Reshaping a nanobody against DinB

The starting nanobody sat against a mostly helical face of the bacterial damage-inducible protein DinB. Its second binding loop, CDR2, reached from the target's Val27 and Asp30 across to Met182, Leu185 and Leu186. The nanobody's Ser33, Tyr37, Leu47 and Ala50 gathered around the target's Met189, while its Asp31, Arg53 and Arg98 formed salt bridges with the target's Arg109, Asp30 and Glu188, respectively.

Target sequence: MADRAAAGALNSGGSNNMYSWKKYFVVQSDYQHWANEVLFSSLDHLQPDVIGSAQGLFFNSVHHTADHMLVVSQLWLARLQGTNLSVNFKSINNPDWRELKLALRRETRKLQAWLEAQPPEFFDMQVDFVDSEGKARSMWVRDVLTHLNTHYAHHRGQISTVATRLGAPCPEMDFVYYRREMERLLSEMKQAAAPEVTAPEEEA

Starting nanobody: QVQLVESGGGLVQAGGSLRLSCAASGSNSKDSSVGWYRQAPGKQRELVAAILRRSYMDYADSVKGRFTLSRDNAKNTVYLQMNSLKPEDTAVYYCNVRKGKNYWGQGTQVTVSS

A model of the two together, with the target as the first chain:
Amino acid sequence: MADRAAAGALNSGGSNNMYSWKKYFVVQSDYQHWANEVLFSSLDHLQPDVIGSAQGLFFNSVHHTADHMLVVSQLWLARLQGTNLSVNFKSINNPDWRELKLALRRETRKLQAWLEAQPPEFFDMQVDFVDSEGKARSMWVRDVLTHLNTHYAHHRGQISTVATRLGAPCPEMDFVYYRREMERLLSEMKQAAAPEVTAPEEEA
Amino acid sequence: QVQLVESGGGLVQAGGSLRLSCAASGSNSKDSSVGWYRQAPGKQRELVAAILRRSYMDYADSVKGRFTLSRDNAKNTVYLQMNSLKPEDTAVYYCNVRKGKNYWGQGTQVTVSS
């Protein structure tokens, strides 16, 4: 095994603020929520019958592809929680588009809250489950979460391509744009500390 | 409207710990950015620690590794755990919630004696 520390001096930190797998995956779950909202902002310009129409996607329509995103997330979260969930991958489980969007919003926040509640050691563990074929499986928690994050991105890419073709192109939703949003917010908060933001007359 | 109440300040010797609380009431602030600021005598107020959106946390260099943010969404409360306190941490600490506008608490005094 060759050591390729090309950068030389890495700042390890060695402190309570050291970047952790828990911090990483909690941030990634917020990103999925953010990116799905960006996607929905463009899809909101399309009529419901267009959302449900055949578009040549692997799951045929935008609606079914989004339903698949939800169902896969629910299944894996259940597995992480040590429970079972029976799912049908061949049919639309959420036939109302408005309700599906709400369910996706809830799902990404549910995942985030679950991860926030876990001890840091959870992210170094394996999860055991029985797959849809009845076979016992074991996976690293980090691999499950990586699968979920890449799965969301994969299907957002499919849907956003269709949205562009139909005249409703999505704004930038890659992770770097989420990061820029966070940096902009931080800059605004640092500027809000300036003393010339007048303290209200509190004695009144 | 959002109202904020800070608590948990006090006098502590250097090397000690305190935990500050910021309890929000009124509008739900779960997706709002939250900041802890401090102002020492004769100095400008500075951002010490922030939660961006919901879970992205950032810290001033002077407190990294010593201060830790946490959030209890069920209680609408944000905590600042302050460890290994130094006399230069002496300040009034303010909680801020950004939700269209900036909402500030009244502040809580932290005094670290040498």

All structures and binding effects here were computed, not measured in a laboratory. Numbering runs sequentially along each chain rather than following an antibody scheme. Changed residues always belong to the nanobody, and the residues they touch belong to the target.

The first variant changed serine 33 to glycine and serine 55 to leucine. Ser33 had rested on Met189, and Ser55 had hydrogen-bonded to Gln112. The pair appeared to impair predicted binding. Leu55 reached Val26, Asp30 and Gln112, but Gly33 only grazed Met189, and the nanobody shifted, losing its salt bridge to Arg109. Those losses probably outweighed the gains.

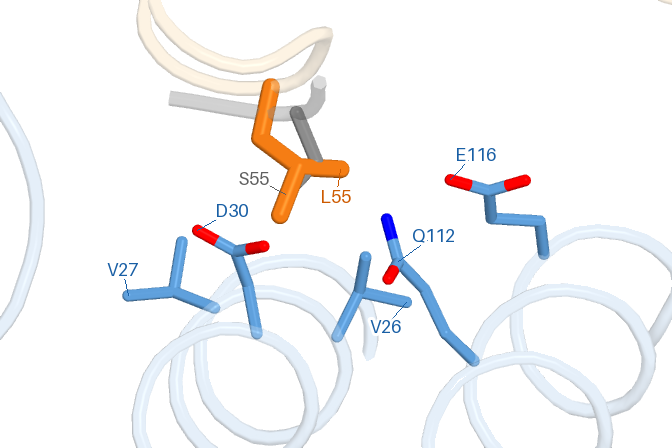
Serine 55 to leucine near the target's Val26, Asp30 and Gln112, with the old side chain gray, the new one orange and target residues blue. Only one of the repeated predictions is pictured each time, with dashes for its possible hydrogen bonds; the text goes by what most predictions agree on, which may be fewer bonds.

Next came glycine 35 to threonine, leucine 52 to arginine, arginine 53 to serine and serine 55 to threonine. Gly35 lay at the edge of Met189, Leu52 covered Met182, Leu185 and Leu186, and Arg53 paired with Asp30. The predicted interface became much weaker, with no reliable placement for the nanobody. Putting a charge on a greasy patch while removing a salt bridge may explain it.

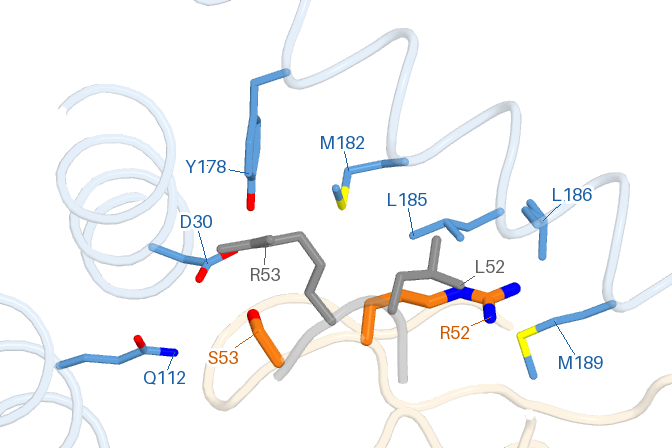
Arginine 53 to serine and leucine 52 to arginine, laid onto the earlier pose near the target's Asp30, Met182 and Leu185.

Another variant combined glycine 35 to aspartate, leucine 52 to valine, arginine 54 to lysine and serine 55 to arginine. Arg54 had lain against Arg109 and Gln112. The modelled complex seemed far more loosely bound, and its arrangement was uncertain. Aspartate may have been costly so close to the nonpolar Met189.

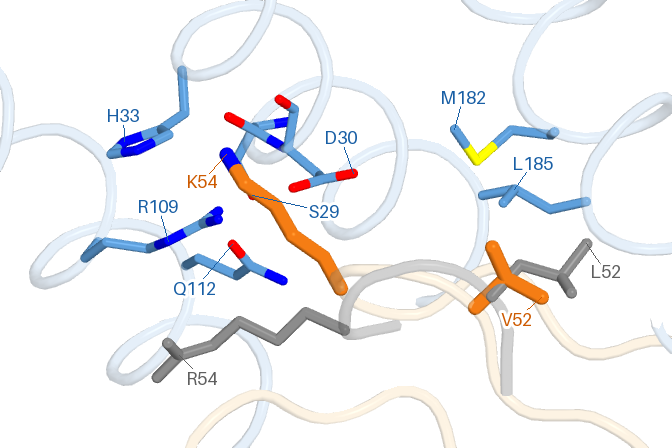
Arginine 54 to lysine and leucine 52 to valine, laid onto the earlier pose near the target's Arg109, Gln112 and Leu185.

Leucine 52 to tryptophan was then tried with arginine 53 to asparagine, tyrosine 56 to glutamate and aspartate 58 to leucine. Tyr56 had touched Val27, Arg179 and Met182, and Asp58 had touched Leu186. The set appeared to impair predicted binding severely. No dependable structure emerged, so the cause remained unclear.

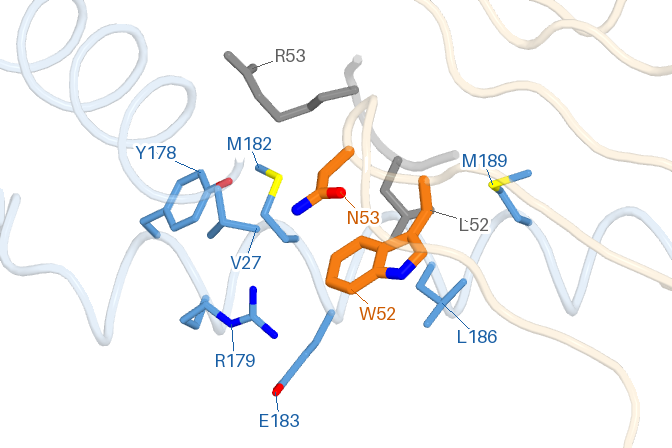
Arginine 53 to asparagine and leucine 52 to tryptophan, with the target's Met182, Leu186 and Met189.

The next changes were valine 34 to tyrosine, arginine 53 to lysine and arginine 98 to threonine. Val34 barely reached Met189, whereas both arginines made salt bridges. The computed interface became weaker. Lys53 leaned on Leu185 instead of pairing with Asp30, and Thr98 found no steady partner. Keeping a positive charge at 53 was apparently not enough to preserve its bridge.

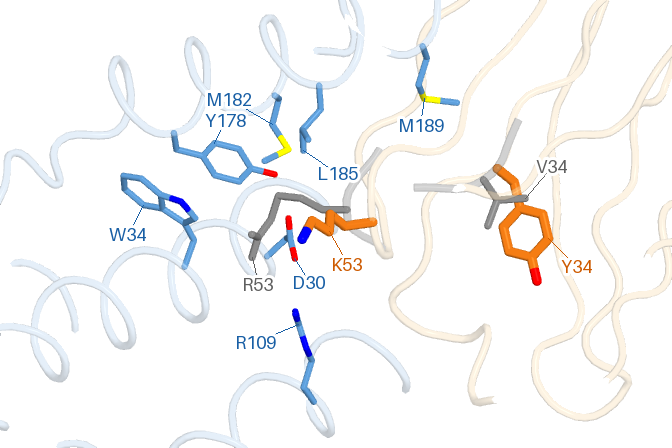
Arginine 53 to lysine and valine 34 to tyrosine, with the target's Asp30, Leu185 and Met189.

Asparagine 28 to threonine came with serine 33 to aspartate, leucine 52 to isoleucine and aspartate 58 to tyrosine. Of the old residues, only Asn28 had lacked a steady contact. The modelled complex seemed about as tightly bound, and the starting design stayed in place. Ile52 covered Leu185, Leu186 and Met189, and Tyr58 spanned Leu186 and Lys190, but Asp33 hardly touched the target. Gains and losses may have cancelled.

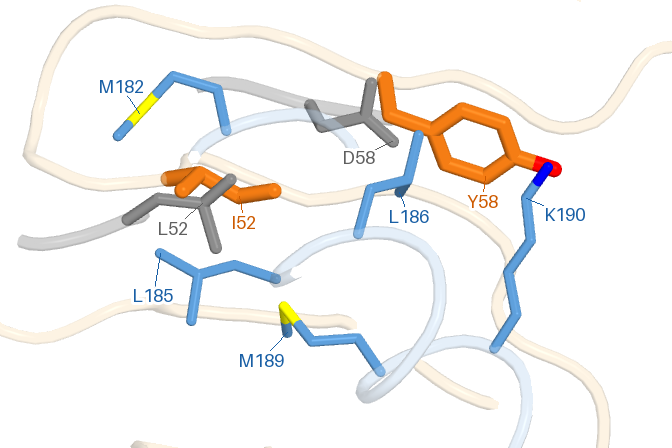
Leucine 52 to isoleucine and aspartate 58 to tyrosine, with the target's Leu185, Leu186 and Lys190.

Leucine 52 to phenylalanine, tyrosine 56 to threonine and asparagine 102 to tyrosine followed, altering two packing residues and one that merely brushed Ala192. They appeared to impair predicted binding. Tyr102 hydrogen-bonded to the backbone of Glu188, but neither Phe52 nor Thr56 packed against Met182, which may have mattered more.

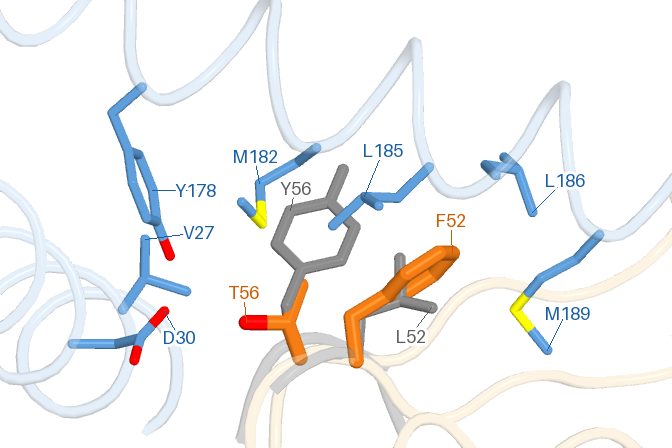
Leucine 52 to phenylalanine and tyrosine 56 to threonine, with the target's Val27, Met182 and Leu186.

Leucine 52 to isoleucine and aspartate 58 to tyrosine returned, now with serine 55 to isoleucine and methionine 57 to phenylalanine. Ser55 still held Gln112, and Met57 only skimmed Lys23. The predicted interface became stronger, making this the best design so far. In a shifted pose, Ile55 packed on Val27 and Asp30, Ile52 kept leucine's partners, Tyr58 added Lys190, and the nanobody's Arg71 paired with Glu116. Broader nonpolar contact probably helped, though no single change could be credited.

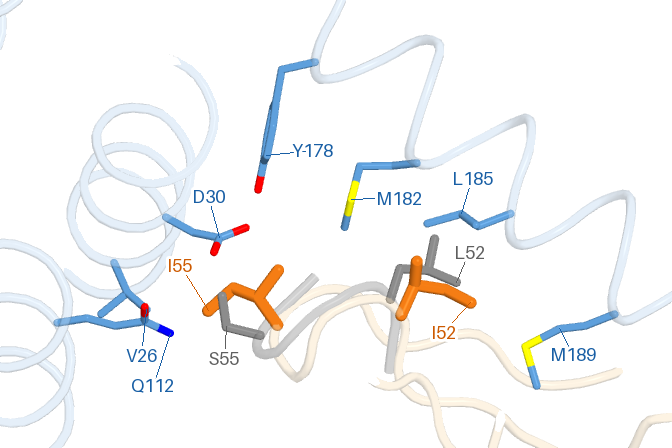
Serine 55 to isoleucine and leucine 52 to isoleucine, with the target's Val26, Asp30, Met182 and Leu185.

On that design, isoleucine 55 to arginine and phenylalanine 57 to tyrosine replaced the residues on Val27 and beside Lys23. The computed complex seemed far more loosely bound and had no trustworthy pose. A long, charged side chain may have fitted poorly against Val27, even with the acidic Asp30 nearby.

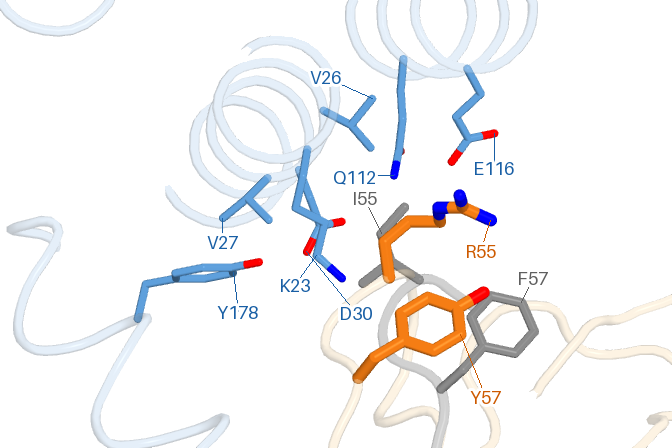
Isoleucine 55 to arginine and phenylalanine 57 to tyrosine, with the target's Lys23, Val27 and Asp30.

Next were lysine 30 to glutamate and tyrosine 56 to valine. Lys30 sat near Arg109, and Tyr56 by now only grazed Arg179, Met182 and Leu186. The pair appeared to improve predicted binding and was carried forward. Val56 made a backbone hydrogen bond with Lys23, and the nanobody's Ser33 and Ile52 settled onto Met189. Glu30 barely touched Arg109, though removing a positive charge there may have eased repulsion.

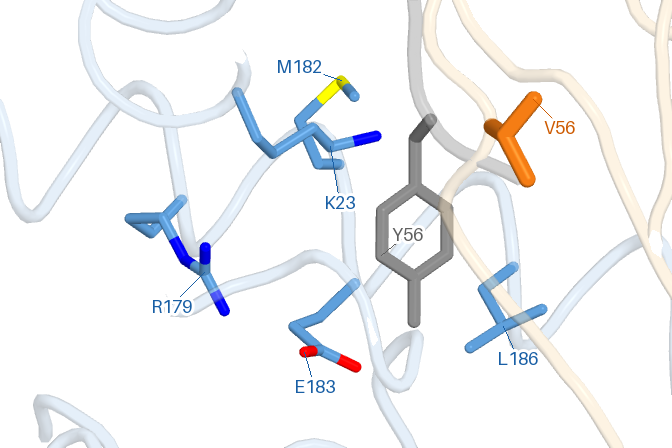
Tyrosine 56 to valine, with the target's Lys23, Arg179 and Met182.

Glutamate 30 to aspartate was then combined with aspartate 31 to alanine, tyrosine 58 to isoleucine and tyrosine 59 to phenylalanine. Asp31 had bridged to Arg109, Tyr58 had covered Leu186 and Lys190, and Tyr59 had brushed Asn16. The modelled interface became much weaker. The nanobody's new Asp30 took over the bridge, but Ile58 missed Lys190 and the backbone bond to Lys23 disappeared, suggesting that CDR2 had lost its seating.

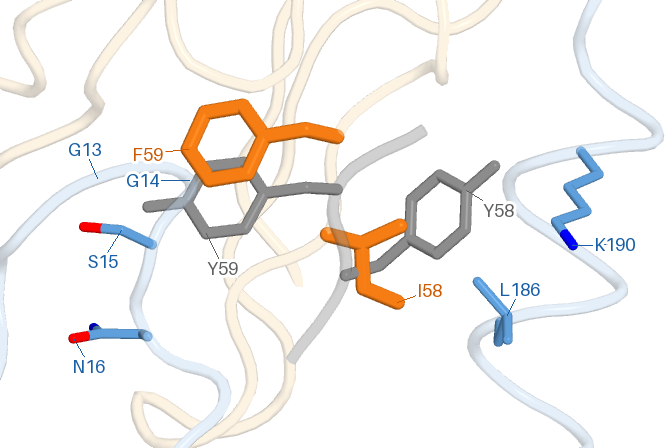
Tyrosine 58 to isoleucine and tyrosine 59 to phenylalanine, with the target's Asn16, Leu186 and Lys190.

Isoleucine 52 to asparagine, arginine 53 to lysine and tyrosine 59 to serine altered the residues on the leucine patch, on Asp30 and near Asn16. The predicted complex seemed far more loosely bound. Asn52 gave up Leu186 and Met189, while Lys53 lost the salt bridge but stayed near the like-charged Arg109. Both plausibly hurt.

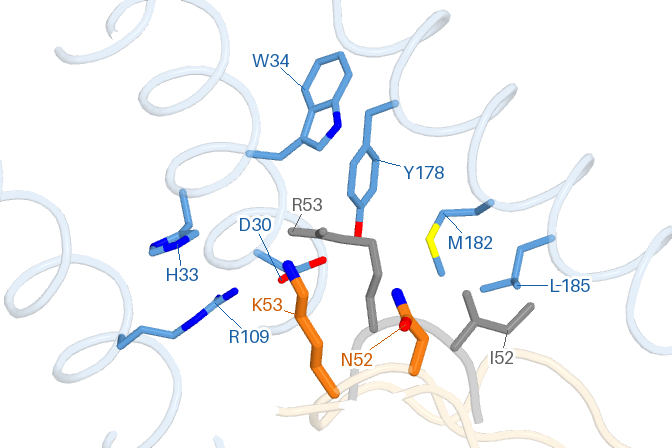
Arginine 53 to lysine and isoleucine 52 to asparagine, with the target's Asp30, Arg109, Met182 and Leu185.

Then came glutamate 30 to tyrosine, lysine 99 to arginine and tyrosine 103 to lysine. Glu30 had barely met Arg109, and the other two had no steady partners. These changes appeared to improve predicted binding, giving a new best design so far. Tyr30 packed on Arg109 and Gln112, and as the pose shifted, Ile55 made a backbone bond with Lys23 and Val56 met Met182. The ring was the likeliest contributor, since Arg99 stayed free and Lys103 only grazed Glu203.

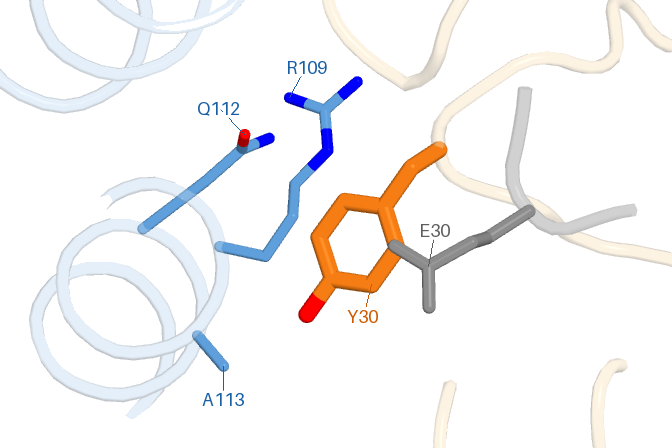
Glutamate 30 to tyrosine, with the target's Arg109, Gln112 and Ala113.

Glycine 35 to leucine and tyrosine 58 to arginine followed, at the positions beside Met189 and over Leu186 and Lys190. The computed interface became much weaker, with no convincing placement. Leucine may have crowded Met189, and arginine may have been repelled by Lys190.

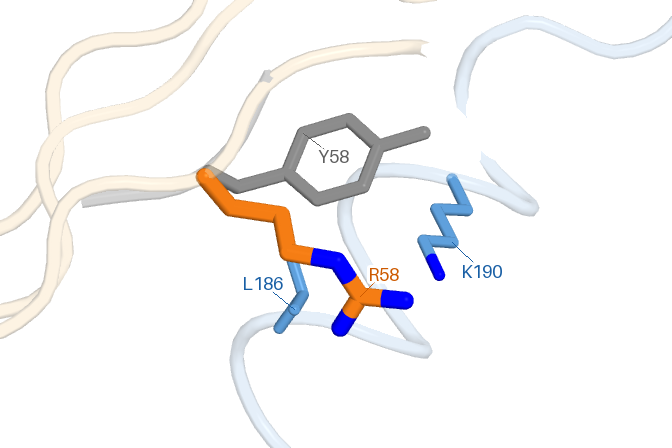
Tyrosine 58 to arginine, laid onto the earlier pose near the target's Leu186 and Lys190.

Another variant took glycine 35 to isoleucine, alanine 50 to methionine, isoleucine 52 to phenylalanine and isoleucine 55 to tyrosine. The first three bordered Met189, while Ile55 lay on Val26, Val27 and Asp30. The modelled complex seemed far more loosely bound, and its pose was unreliable. Every replacement was larger, so crowding was a reasonable guess.

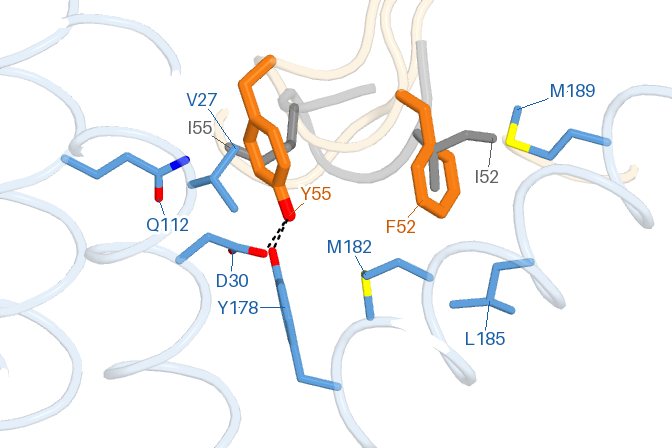
Isoleucine 55 to tyrosine and isoleucine 52 to phenylalanine, with the target's Val27, Asp30, Met182 and Met189.

Tyrosine 30 to serine, isoleucine 55 to valine and phenylalanine 57 to threonine shrank the residues on Arg109, on Val27 and near Lys23. They appeared to impair predicted binding. Ser30 made no lasting contact, Val55 kept only Asp30, and the nanobody's Arg54 lost a salt bridge it had formed with Glu116. The smaller side chains probably left too little packing.

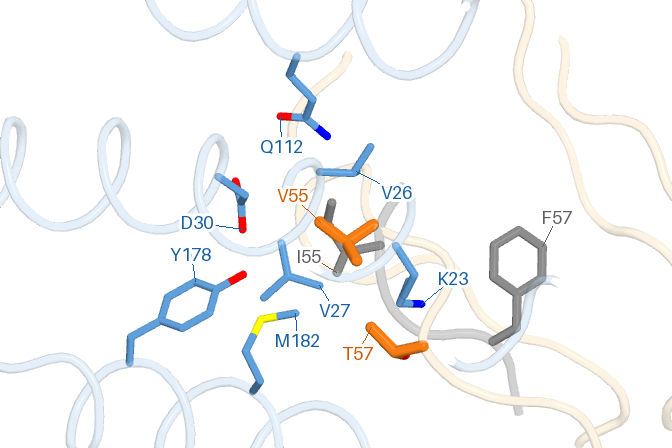
Isoleucine 55 to valine and phenylalanine 57 to threonine, with the target's Lys23, Val27 and Asp30.

Serine 33 to leucine came with arginine 54 to threonine, phenylalanine 57 to tyrosine and tyrosine 58 to phenylalanine. The old residues had met Met189, Glu116, Lys23 and Leu186, respectively. The predicted interface became much weaker. Phe58 kept tyrosine's contacts and Leu33 added Leu185, but the Glu116 bridge vanished and Ile52 slipped off Leu186 and Met189, perhaps displaced by the bulkier Leu33.

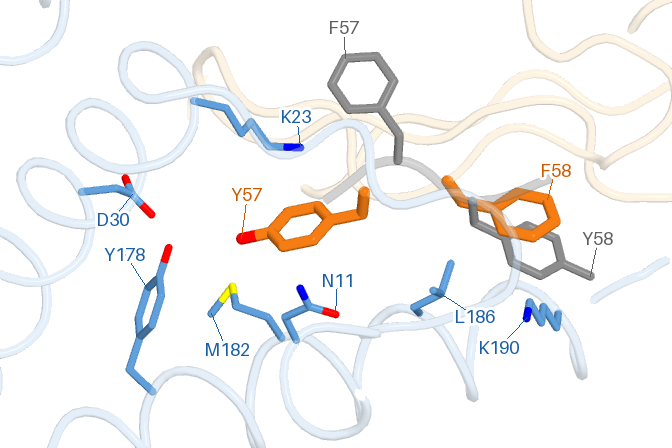
Phenylalanine 57 to tyrosine and tyrosine 58 to phenylalanine, with the target's Met182, Leu186 and Lys190.

Isoleucine 55 to valine and phenylalanine 57 to threonine were tried again, this time with tyrosine 30 to glutamate, removing the ring from Arg109 and Gln112. The computed complex seemed more loosely bound. Glu30 found no steady partner, Val55 missed Val27 and Lys23, and the Glu116 bridge was again lost. A complementary charge at 30 apparently could not make up for the lost packing.

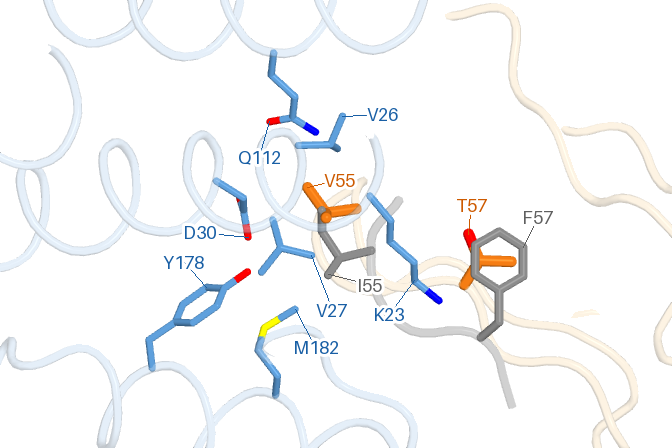
Isoleucine 55 to valine and phenylalanine 57 to threonine, with the target's Val26, Asp30 and Gln112.

The best design overall carried Tyr30, Ile52, Ile55, Val56, Phe57, Tyr58, Arg99 and Lys103. It was predicted to bind far better than the start, with a confidently modelled interface.

Final nanobody: QVQLVESGGGLVQAGGSLRLSCAASGSNSYDSSVGWYRQAPGKQRELVAAIIRRIVFYYADSVKGRFTLSRDNAKNTVYLQMNSLKPEDTAVYYCNVRRGKNKWGQGTQVTVSS

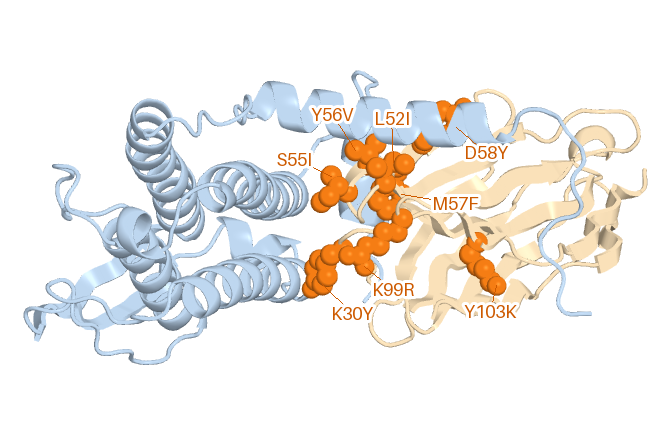
The final complex, with the target pale blue, the nanobody pale orange and side chains that differ from the start as orange spheres.

Against this target, the predictions favor a nonpolar center ringed by salt bridges. The nanobody's Ile52, Val56 and Tyr58 covered the target's stretch from Met182 to Lys190, with Tyr37, Leu47 and the small Ser33 and Ala50 around Met189. Isoleucine suited position 55 against the target's Val26 and Val27, and tyrosine suited position 30 against its Arg109 and Gln112. At the rim, the nanobody's Asp31, Arg53, Arg54 and Arg98 paired with the target's Arg109, Asp30, Glu116 and Glu188, respectively.

The predictions argue against replacing Gly35 or Arg53, putting polar or aromatic residues at 52, and putting arginine at 55 or 58. Because changes always came in groups, these remain patterns rather than isolated effects. The favored binder packs the helices with moderately sized hydrophobic side chains, keeps room around the target's Met189, and places its charges at the edges.